The target is 5-formyltetrahydrofolate cyclo-ligase from Methylococcus: MVQGRKHATAQTGNTLCHPPSMNTLADIRTRIREWRRAQSPAHVRRTSLLIAGRCIDAGWLDGAARMAAYLPNDGEVDTTVLFEYLRERGRTAFIPLLRKHTLWFGPYVGPAALRPNRYGIPEPAIDGRMITDARELDLVFVPLVAFDPRGHRLGMGGGYYDRTFAFRLAEPARASPRLIGLAFEGQKVERLEARPWDVPLDTAVTEAGIYHFPGRGSASP

The starting binder is a nanobody (VHH) of 123 residues: QVQLQESGGGLVQAGGSLRLTCALSERTRSTNFMGWFRQPPGKEREFVASLFRNLGLIHYTDSVKGRFTISRDNAENTLYLQMNSLKTEDTAVYYCAALLSLIAIIEDGLAYWGQGTQVTVSS

Predicted complex (target, then binder):
């Protein structure tokens, strides 16, 4: 039975002595990020290796011609193994870069090729193959703060992934790109309030397993 | 609560030097991307220098290259900005920031910011 609150609300069911409600997106973001920061560097490294292994064992990287992933920050799941897996096989992954209110994707060939944008953020050089239409990606690993069992994710609030992949809401039968969230199991929450423009994940991967979310259309060859 | 605290600002003559210090908290020590920004009088906040520690990358805005040096101590408790050969154009409130997202910054409020330290360069 839900503990801590005796009220009849389905989400909480906690006692009146319960701390202030933690159900706003801002409260969830704060709580989960504090939890994530508290994980030791060794635990983050070990757990990230397990998560990357699950992605590799699933065969997704071998089956995708154009794969994008993020550069980890703020205790996010470390994507280094995914990049190295492709590099060892002569393949180049893509990383996001800012373009106004959306993302383009450029080839990641290592840190030395990155250049600062006007905010000092490292971006891939523009002299490589650039993906300006996210429909051209096959597979996208997405950072997140939290996710729920319906495939909703909570990011940092800038909305860049949601705007960039908004076409998925208009094209529910489109199979690609697959959006895969990488998270630690402690980032799973019971329920996220979704906005009309929030783009859900197809899959989330944690050290506990792989979560497949319903509602994405099948591939239409 | 204060997550980043700048110090070391003050009044200095053109050509002089200052060293700004940013004290990190537990919340900010885990970020990989940190930077210094400044807000000149009557202008918007602008990028000065950045450090992305897990990649070993350091970048500067063109107007400070060769004069300013960003660094972070090995215990990761402090971010520094050494400012040499100061010009009157360097007069601004200087802020340190720890970025929460590499794809949304500054105007989106997706960073921890310090309270700022005033640097005034007199001719």
């Amino acid at each position: 039975m839900v503990q801590g609150r005796k009220h009849a609300t389905a989400q909480t069911g906690n006692t009146l002595c319960h701390p202030p409600s933690m159900n706003t997106l801002a409260d969830i973001r704060t709580r989960i990020r504090e939890w994530r920061r508290a994980q030791s560097p060794a635990h983050v490294r070990r757990t990230s290796l397990l998560i990357a292994g699950r992605c590799i064992d699933a065969g997704w990287l071998d089956g995708a011609a154009r794969m994008a992933a993020y550069l980890p920050n703020d205790g996010e799941v470390d994507t280094t193994v995914l990049f190295e897996y492709l590099r060892e096989r002569g393949r180049t992954a893509f990383i996001p870069l800012l373009r106004k209110h959306t993302l383009w994707f450029g080839p990641y060939v290592g840190p030395a090729a990155l250049r600062p944008n006007r905010y000092g953020i490292p971006e891939p050089a523009i002299d490589g193959r650039m993906i300006t239409d996210a429909r051209e990606l096959d597979l996208v690993f997405v950072p997140l703060v939290a996710f729920d069992p319906r495939g909703h994710r909570l990011g940092m609030g800038g909305g860049y992934y949601d705007r960039t992949f908004a076409f998925r809401l208009a094209e529910p039968a489109r199979a690609s790109p697959r959006l895969i969230g990488l998270a630690f199991e402690g980032q799973k929450v019971e329920r996220l309030e979704a906005r009309p423009w929030d783009v859900p994940l197809d899959t989330a991967v944690t050290e506990a397993g792989i979560y497949h979310f319903p509602g994405r259309g099948s591939a239409s060859p | 609560q204060v997550q980043l605290q700048e110090s070391g600002g003050g009044l200095v003559q053109a050509g002089g030097s200052l060293r700004l210090t940013c004290a990190l908290s537990e919340r900010t020590r885990s970020t990989n991307f940190m930077g210094w920004f400044r807000q000149p009088p009557g202008k918007e906040r602008e990028f000065v220098a950045s450090l992305f520690r897990n990649l070993g990358l350091i970048h500067y805005t063109d107007s400070v290259k060769g004069r300013f040096t960003i660094s972070r101590d090995n215990a990761e408790n402090t971010l520094y900005l050494q400012m040499n050969s100061l010009k009157t154009e360097d007069t601004a409130v200087y802020y340190c920031a720890a970025l929460l997202s590499l794809i949304a910054i500054i105007e989106d409020g997706l960073a921890y910011w310090g309270q700022g330290t005033q640097v005034t360069v007199s001719s």

The site includes the target's L71–G75 loop, its stretch from P111 to P122, a largely hydrophobic group comprising P96, L103, M156, Y160 and Y161, and a helix bearing R33, E34 and R37. Residues are numbered sequentially along each chain, not by an antibody scheme. All structures and binding effects described here are computed, and none has been measured. Each step mutates the parent, meaning the best design so far.

Step 1 introduces T28I in CDR1, and predicted affinity increases. Neither threonine nor isoleucine keeps a stable contact with the target, although the neighboring binder residue R27 gains a backbone hydrogen bond to target R37. The effect may be indirect, through the conformation of the loop. T28I is carried forward.

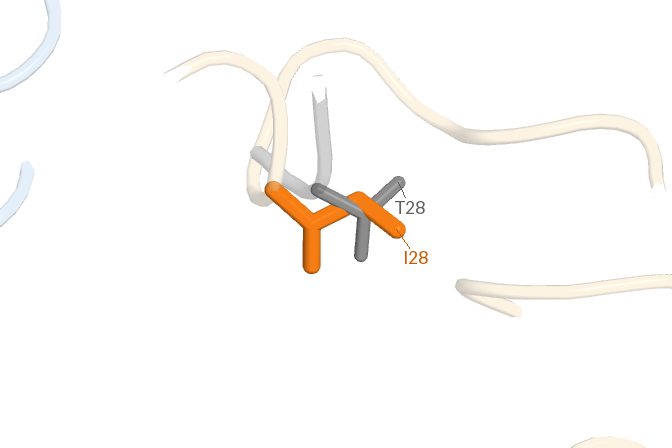
T28I is shown with the old side chain in gray and the new one in orange; target residues, blue in the close-ups, are too distant to appear here. Here and below, any dashes link polar atoms that lie close in one sampled model; the text follows the consensus of the predictions, so the two can differ.

Step 2, I106P in CDR3, is predicted to improve binding. Proline rests against target Y119, as isoleucine does. Elsewhere, binder F47 gains contact with target P116, and binder H59 meets target R115 and hydrogen-bonds to the backbone of L114. The binder's R27 loses its new hydrogen bond, and its S50 no longer packs against target G120. Proline restricts the backbone and may steady CDR3 while preserving the contact with the tyrosine. I106P joins the parent.

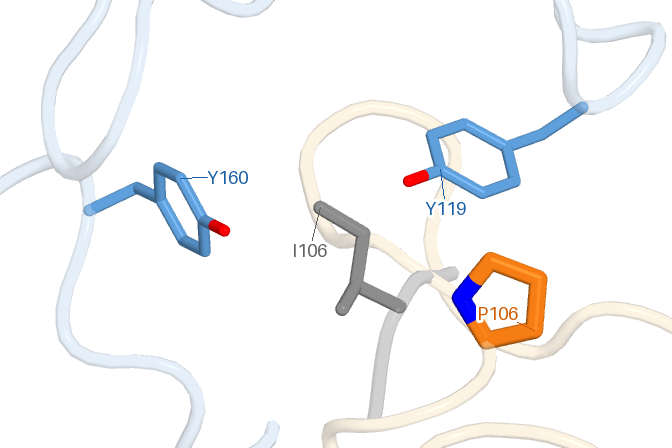
I106P is shown with target Y119 and Y160.

Step 3 combines M34L+D108N, and predicted affinity increases. Position 34 in CDR1 has no lasting target contact with either side chain. In CDR3, D108 hydrogen-bonds to target Y160, whereas the neutral N108 has no steady partner, and binder F33 also loses contact with target I121. These losses do not explain the gain, and neither mutation can be credited alone. Both are carried forward.

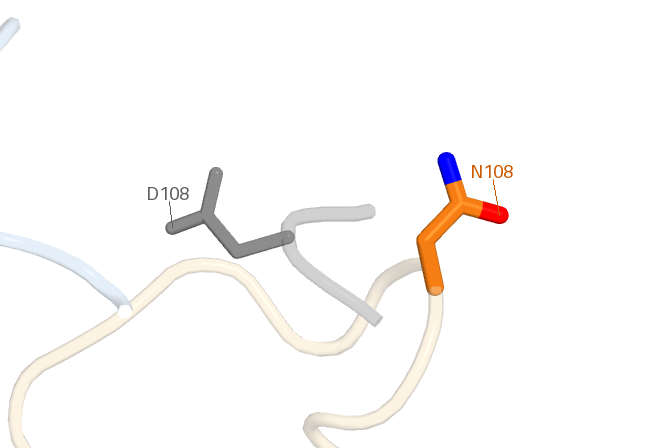
D108N is shown with the old binder laid onto the new pose and no target residue near enough to draw.

With L102Y in CDR3 at step 4, predicted affinity decreases. The leucine lies against target L71 and N73. Tyrosine keeps L71, reaches target P96, I121 and P122, and hydrogen-bonds to the P122 backbone, but gives up N73. Among other shifts, binder F52 loses target L71 and binder H59 loses its bond to target L114. The larger ring may win its contacts at the expense of the surrounding fit. The parent is retained.

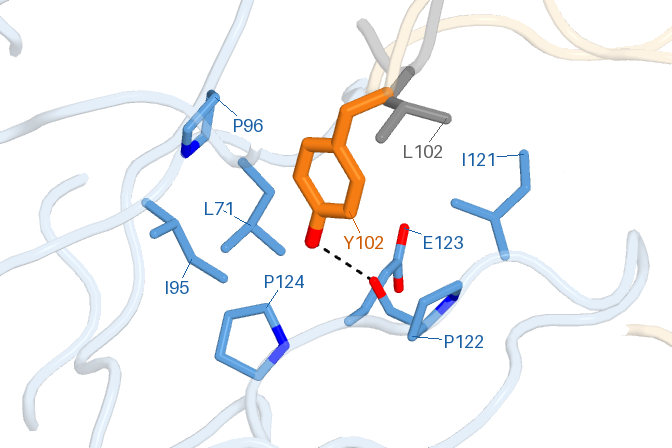
L102Y is shown among target residues including L71, P96, I121 and P122.

Step 5, E26K in CDR1, leaves predicted affinity essentially unchanged. Both glutamate and lysine only graze target R37, which suggests that the position is too peripheral for even a charge reversal to matter. The parent keeps E26.

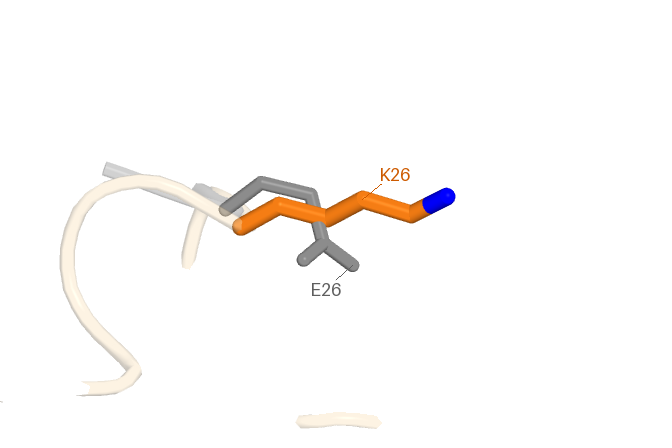
E26K is shown with no target residue close enough to draw.

Step 6 pairs S30G+F33Y in CDR1 and is predicted to impair binding severely. Glycine preserves the backbone hydrogen bonds to target D74 and G75 but loses the serine's additional hydrogen bond and packing with D74. At position 33, phenylalanine bonds through its backbone to target N73 and lies against G120 and P122. Tyrosine keeps G120, trades P122 for I121, and bonds to the backbone of target Y119, while the N73 bond disappears. Binder L100 also loses target R33. Both mutations remove links to the same target loop, so either or both could be responsible. Neither is kept.

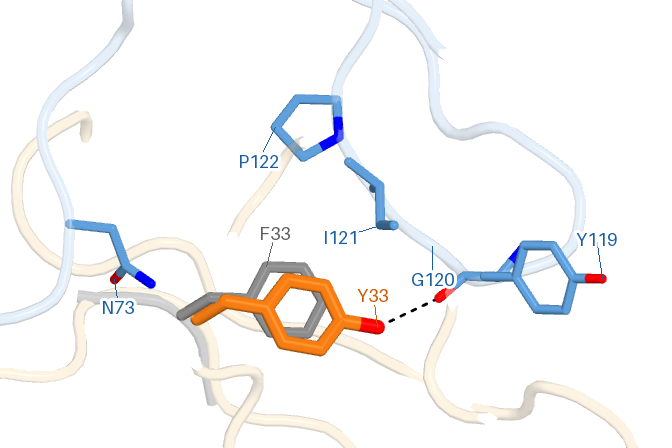
F33Y is shown with target N73 and Y119 through P122.

In step 7, R27K in CDR1 has no appreciable effect on predicted binding. The arginine sits close to the like charge of target R37, and lysine packs against that residue. Because the positive charge remains, the exchange probably does little to the local electrostatics. The parent stays as it is.

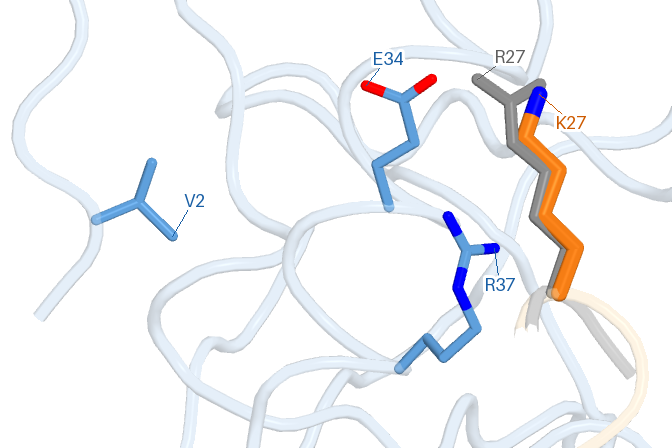
R27K is shown with target V2, E34 and R37.

Step 8 makes L100P+I103L in CDR3, and predicted affinity decreases. Binder L100 touches target R33 and M156; proline keeps M156, exchanges R33 for D74 and adds a backbone hydrogen bond to target N73. Binder I103 touches target P96, L103 and Y161; leucine loses P96 and adds target L98 and Y160. Further away, binder N32, F47 and H59 lose contacts while other residues gain some. Backbone restriction at 100 or altered branching at 103 could shift the fit, but the pair does not separate these possibilities. Both are set aside.

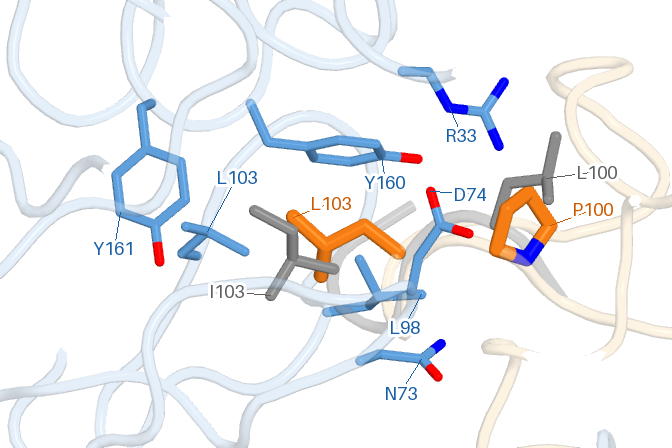
L100P+I103L is shown with target R33, N73, D74, L98, L103, Y160 and Y161.

Step 9, L102M, is predicted to impair binding. Methionine keeps target N73 and reaches P122 but loses L71. Binder L100 and A104 lose target R33 and Y160, respectively, and gains that include a salt bridge from binder E107 to target R118 do not compensate. Of the three side chains tried at 102, only leucine touches both L71 and N73, which may be why it is preferred. L102 stays.

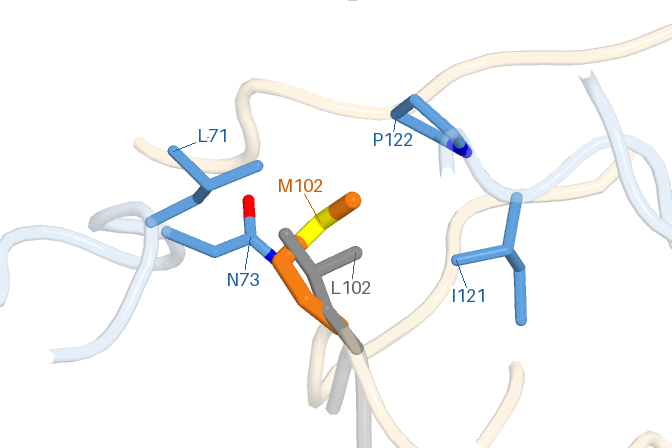
L102M is shown with target L71, N73, I121 and P122.

Step 10 introduces S50G+S101G, and predicted affinity decreases sharply. Both serines make only marginal contact, S50 in CDR2 with target G120 and S101 in CDR3 with target N73, I121 and M156. The glycines retain just a light touch from 101 to N73. Although some packing is gained elsewhere, binder N32 loses its hydrogen bond to the backbone of target P72 and its packing on N73, and binder F33 loses its backbone bond to N73. Added flexibility may unsettle the neighboring CDR1, though the share of each mutation is unknown. The parent is unchanged.

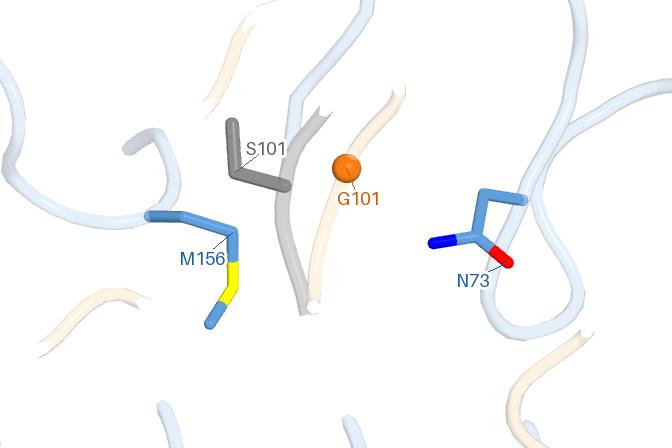
S101G is shown with target N73 and M156.

For R27N+G109L at step 11, predicted affinity decreases. Asparagine removes the positive charge near target R37 and scarcely contacts it. In CDR3, G109 brushes target M156, whereas leucine brushes target I121. Binder A104 loses target Y160 as binder I103 gains it, and binder I105 loses target Y119. A bulky replacement for glycine could reshape CDR3, but a contribution from R27N cannot be excluded. The pair is dropped.

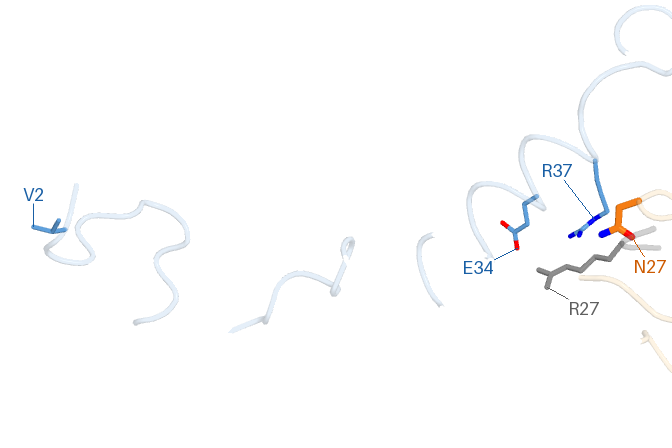
R27N is shown with target V2, E34 and R37.

Step 12 tests Y112R in CDR3, which is predicted to impair binding. The tyrosine hydrogen-bonds to target R33, while arginine loses that bond and places a positive charge beside it. Binder A104 also loses target Y160. Replacing a polar partner with a repelling one is a plausible cause, and the parent keeps Y112.

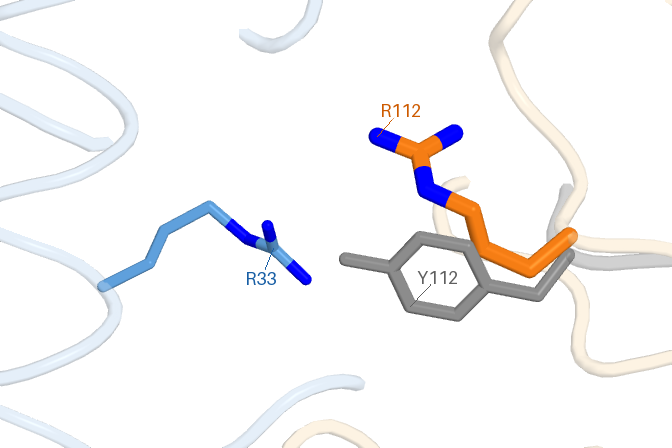
Y112R is shown with target R33.

Step 13 combines L55Y+L110Y, and predicted affinity decreases. In CDR2, L55 spans target L71 and P111, but tyrosine holds only P111. In CDR3, Y110 keeps the leucine's contact with target M156 and adds G158. Binder L102 also loses target L71, and binder A104 loses target Y160. Poorer packing around L71 may account for the result, although neither tyrosine is tested alone. Both leucines remain.

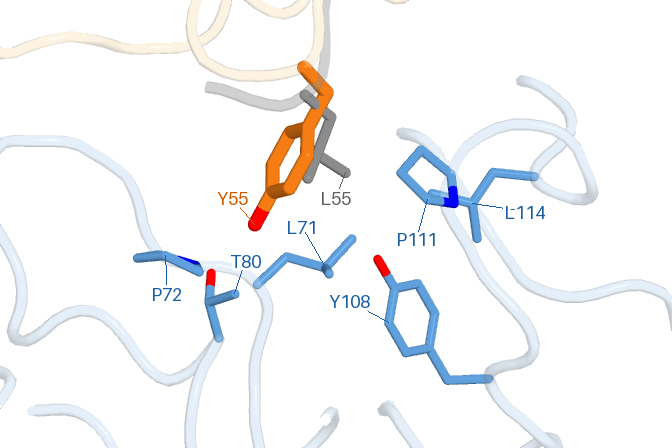
L55Y is shown with target residues including L71, P72, P111 and L114.

At step 14, I103F is predicted to impair binding. Phenylalanine retains the isoleucine's contacts with target P96, L103 and Y161 and adds Y160, which binder A104 loses. Binder F33 regains target I121. The contacts offer no clear explanation, though the ring may be too bulky for a space that suits isoleucine. The mutation is not adopted.

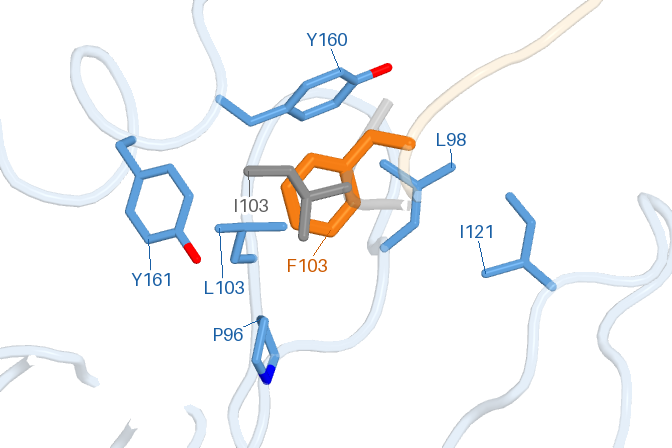
I103F is shown with target P96, L98, L103, I121, Y160 and Y161.

The best design overall carries T28I+M34L+I106P+D108N. Its predicted binding is far better than that of the starting nanobody, and its interface is modelled with confidence.

Its sequence is: QVQLQESGGGLVQAGGSLRLTCALSERIRSTNFLGWFRQPPGKEREFVASLFRNLGLIHYTDSVKGRFTISRDNAENTLYLQMNSLKTEDTAVYYCAALLSLIAIPENGLAYWGQGTQVTVSS

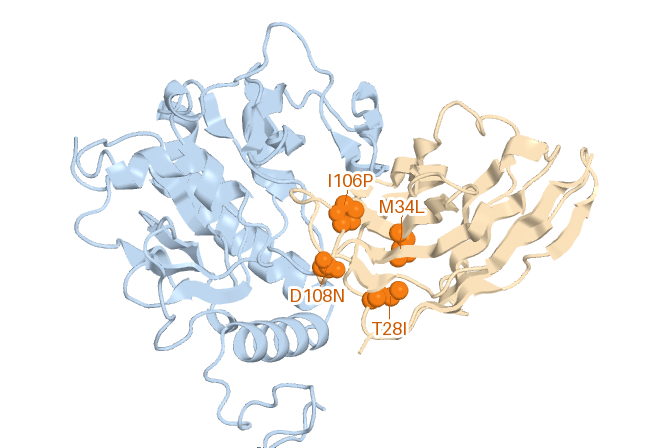
The final complex is shown with the target in pale blue, the binder in pale orange and the side chains that differ from the start as orange spheres.

Against this target, the predictions favor a binder that hydrogen-bonds to the P72–G75 segment and surrounds it with closely fitted hydrophobic side chains. Binder S30, N32 and the backbones of F33 and L99 supply those bonds. Medium-sized aliphatic residues suit CDR3, with leucine at 102 against target L71 and N73, isoleucine at 103 against target P96, L103 and Y161, and leucines at 100 and 110 against target M156. Binder F33, F47, F52, L55, L57 and H59 cover the target's P111–P122 stretch, where proline is favored at binder position 106 beside target Y119. Tyrosine at 112 gives target R33 a neutral hydrogen-bond partner. Away from direct contact, the predictions favor I28 and the combination of L34 with N108, and tolerate lysine at 26 or 27.

The predictions argue against tyrosine or methionine at 102, phenylalanine at 103 and arginine next to target R33. They also disfavor L100P+I103L, R27N+G109L and L55Y+L110Y as pairs, and most strongly S30G+F33Y and S50G+S101G, both of which cost hydrogen bonds to the target's P72–G75 segment. They favor preserving that network and the existing fit over adding contacts with larger side chains.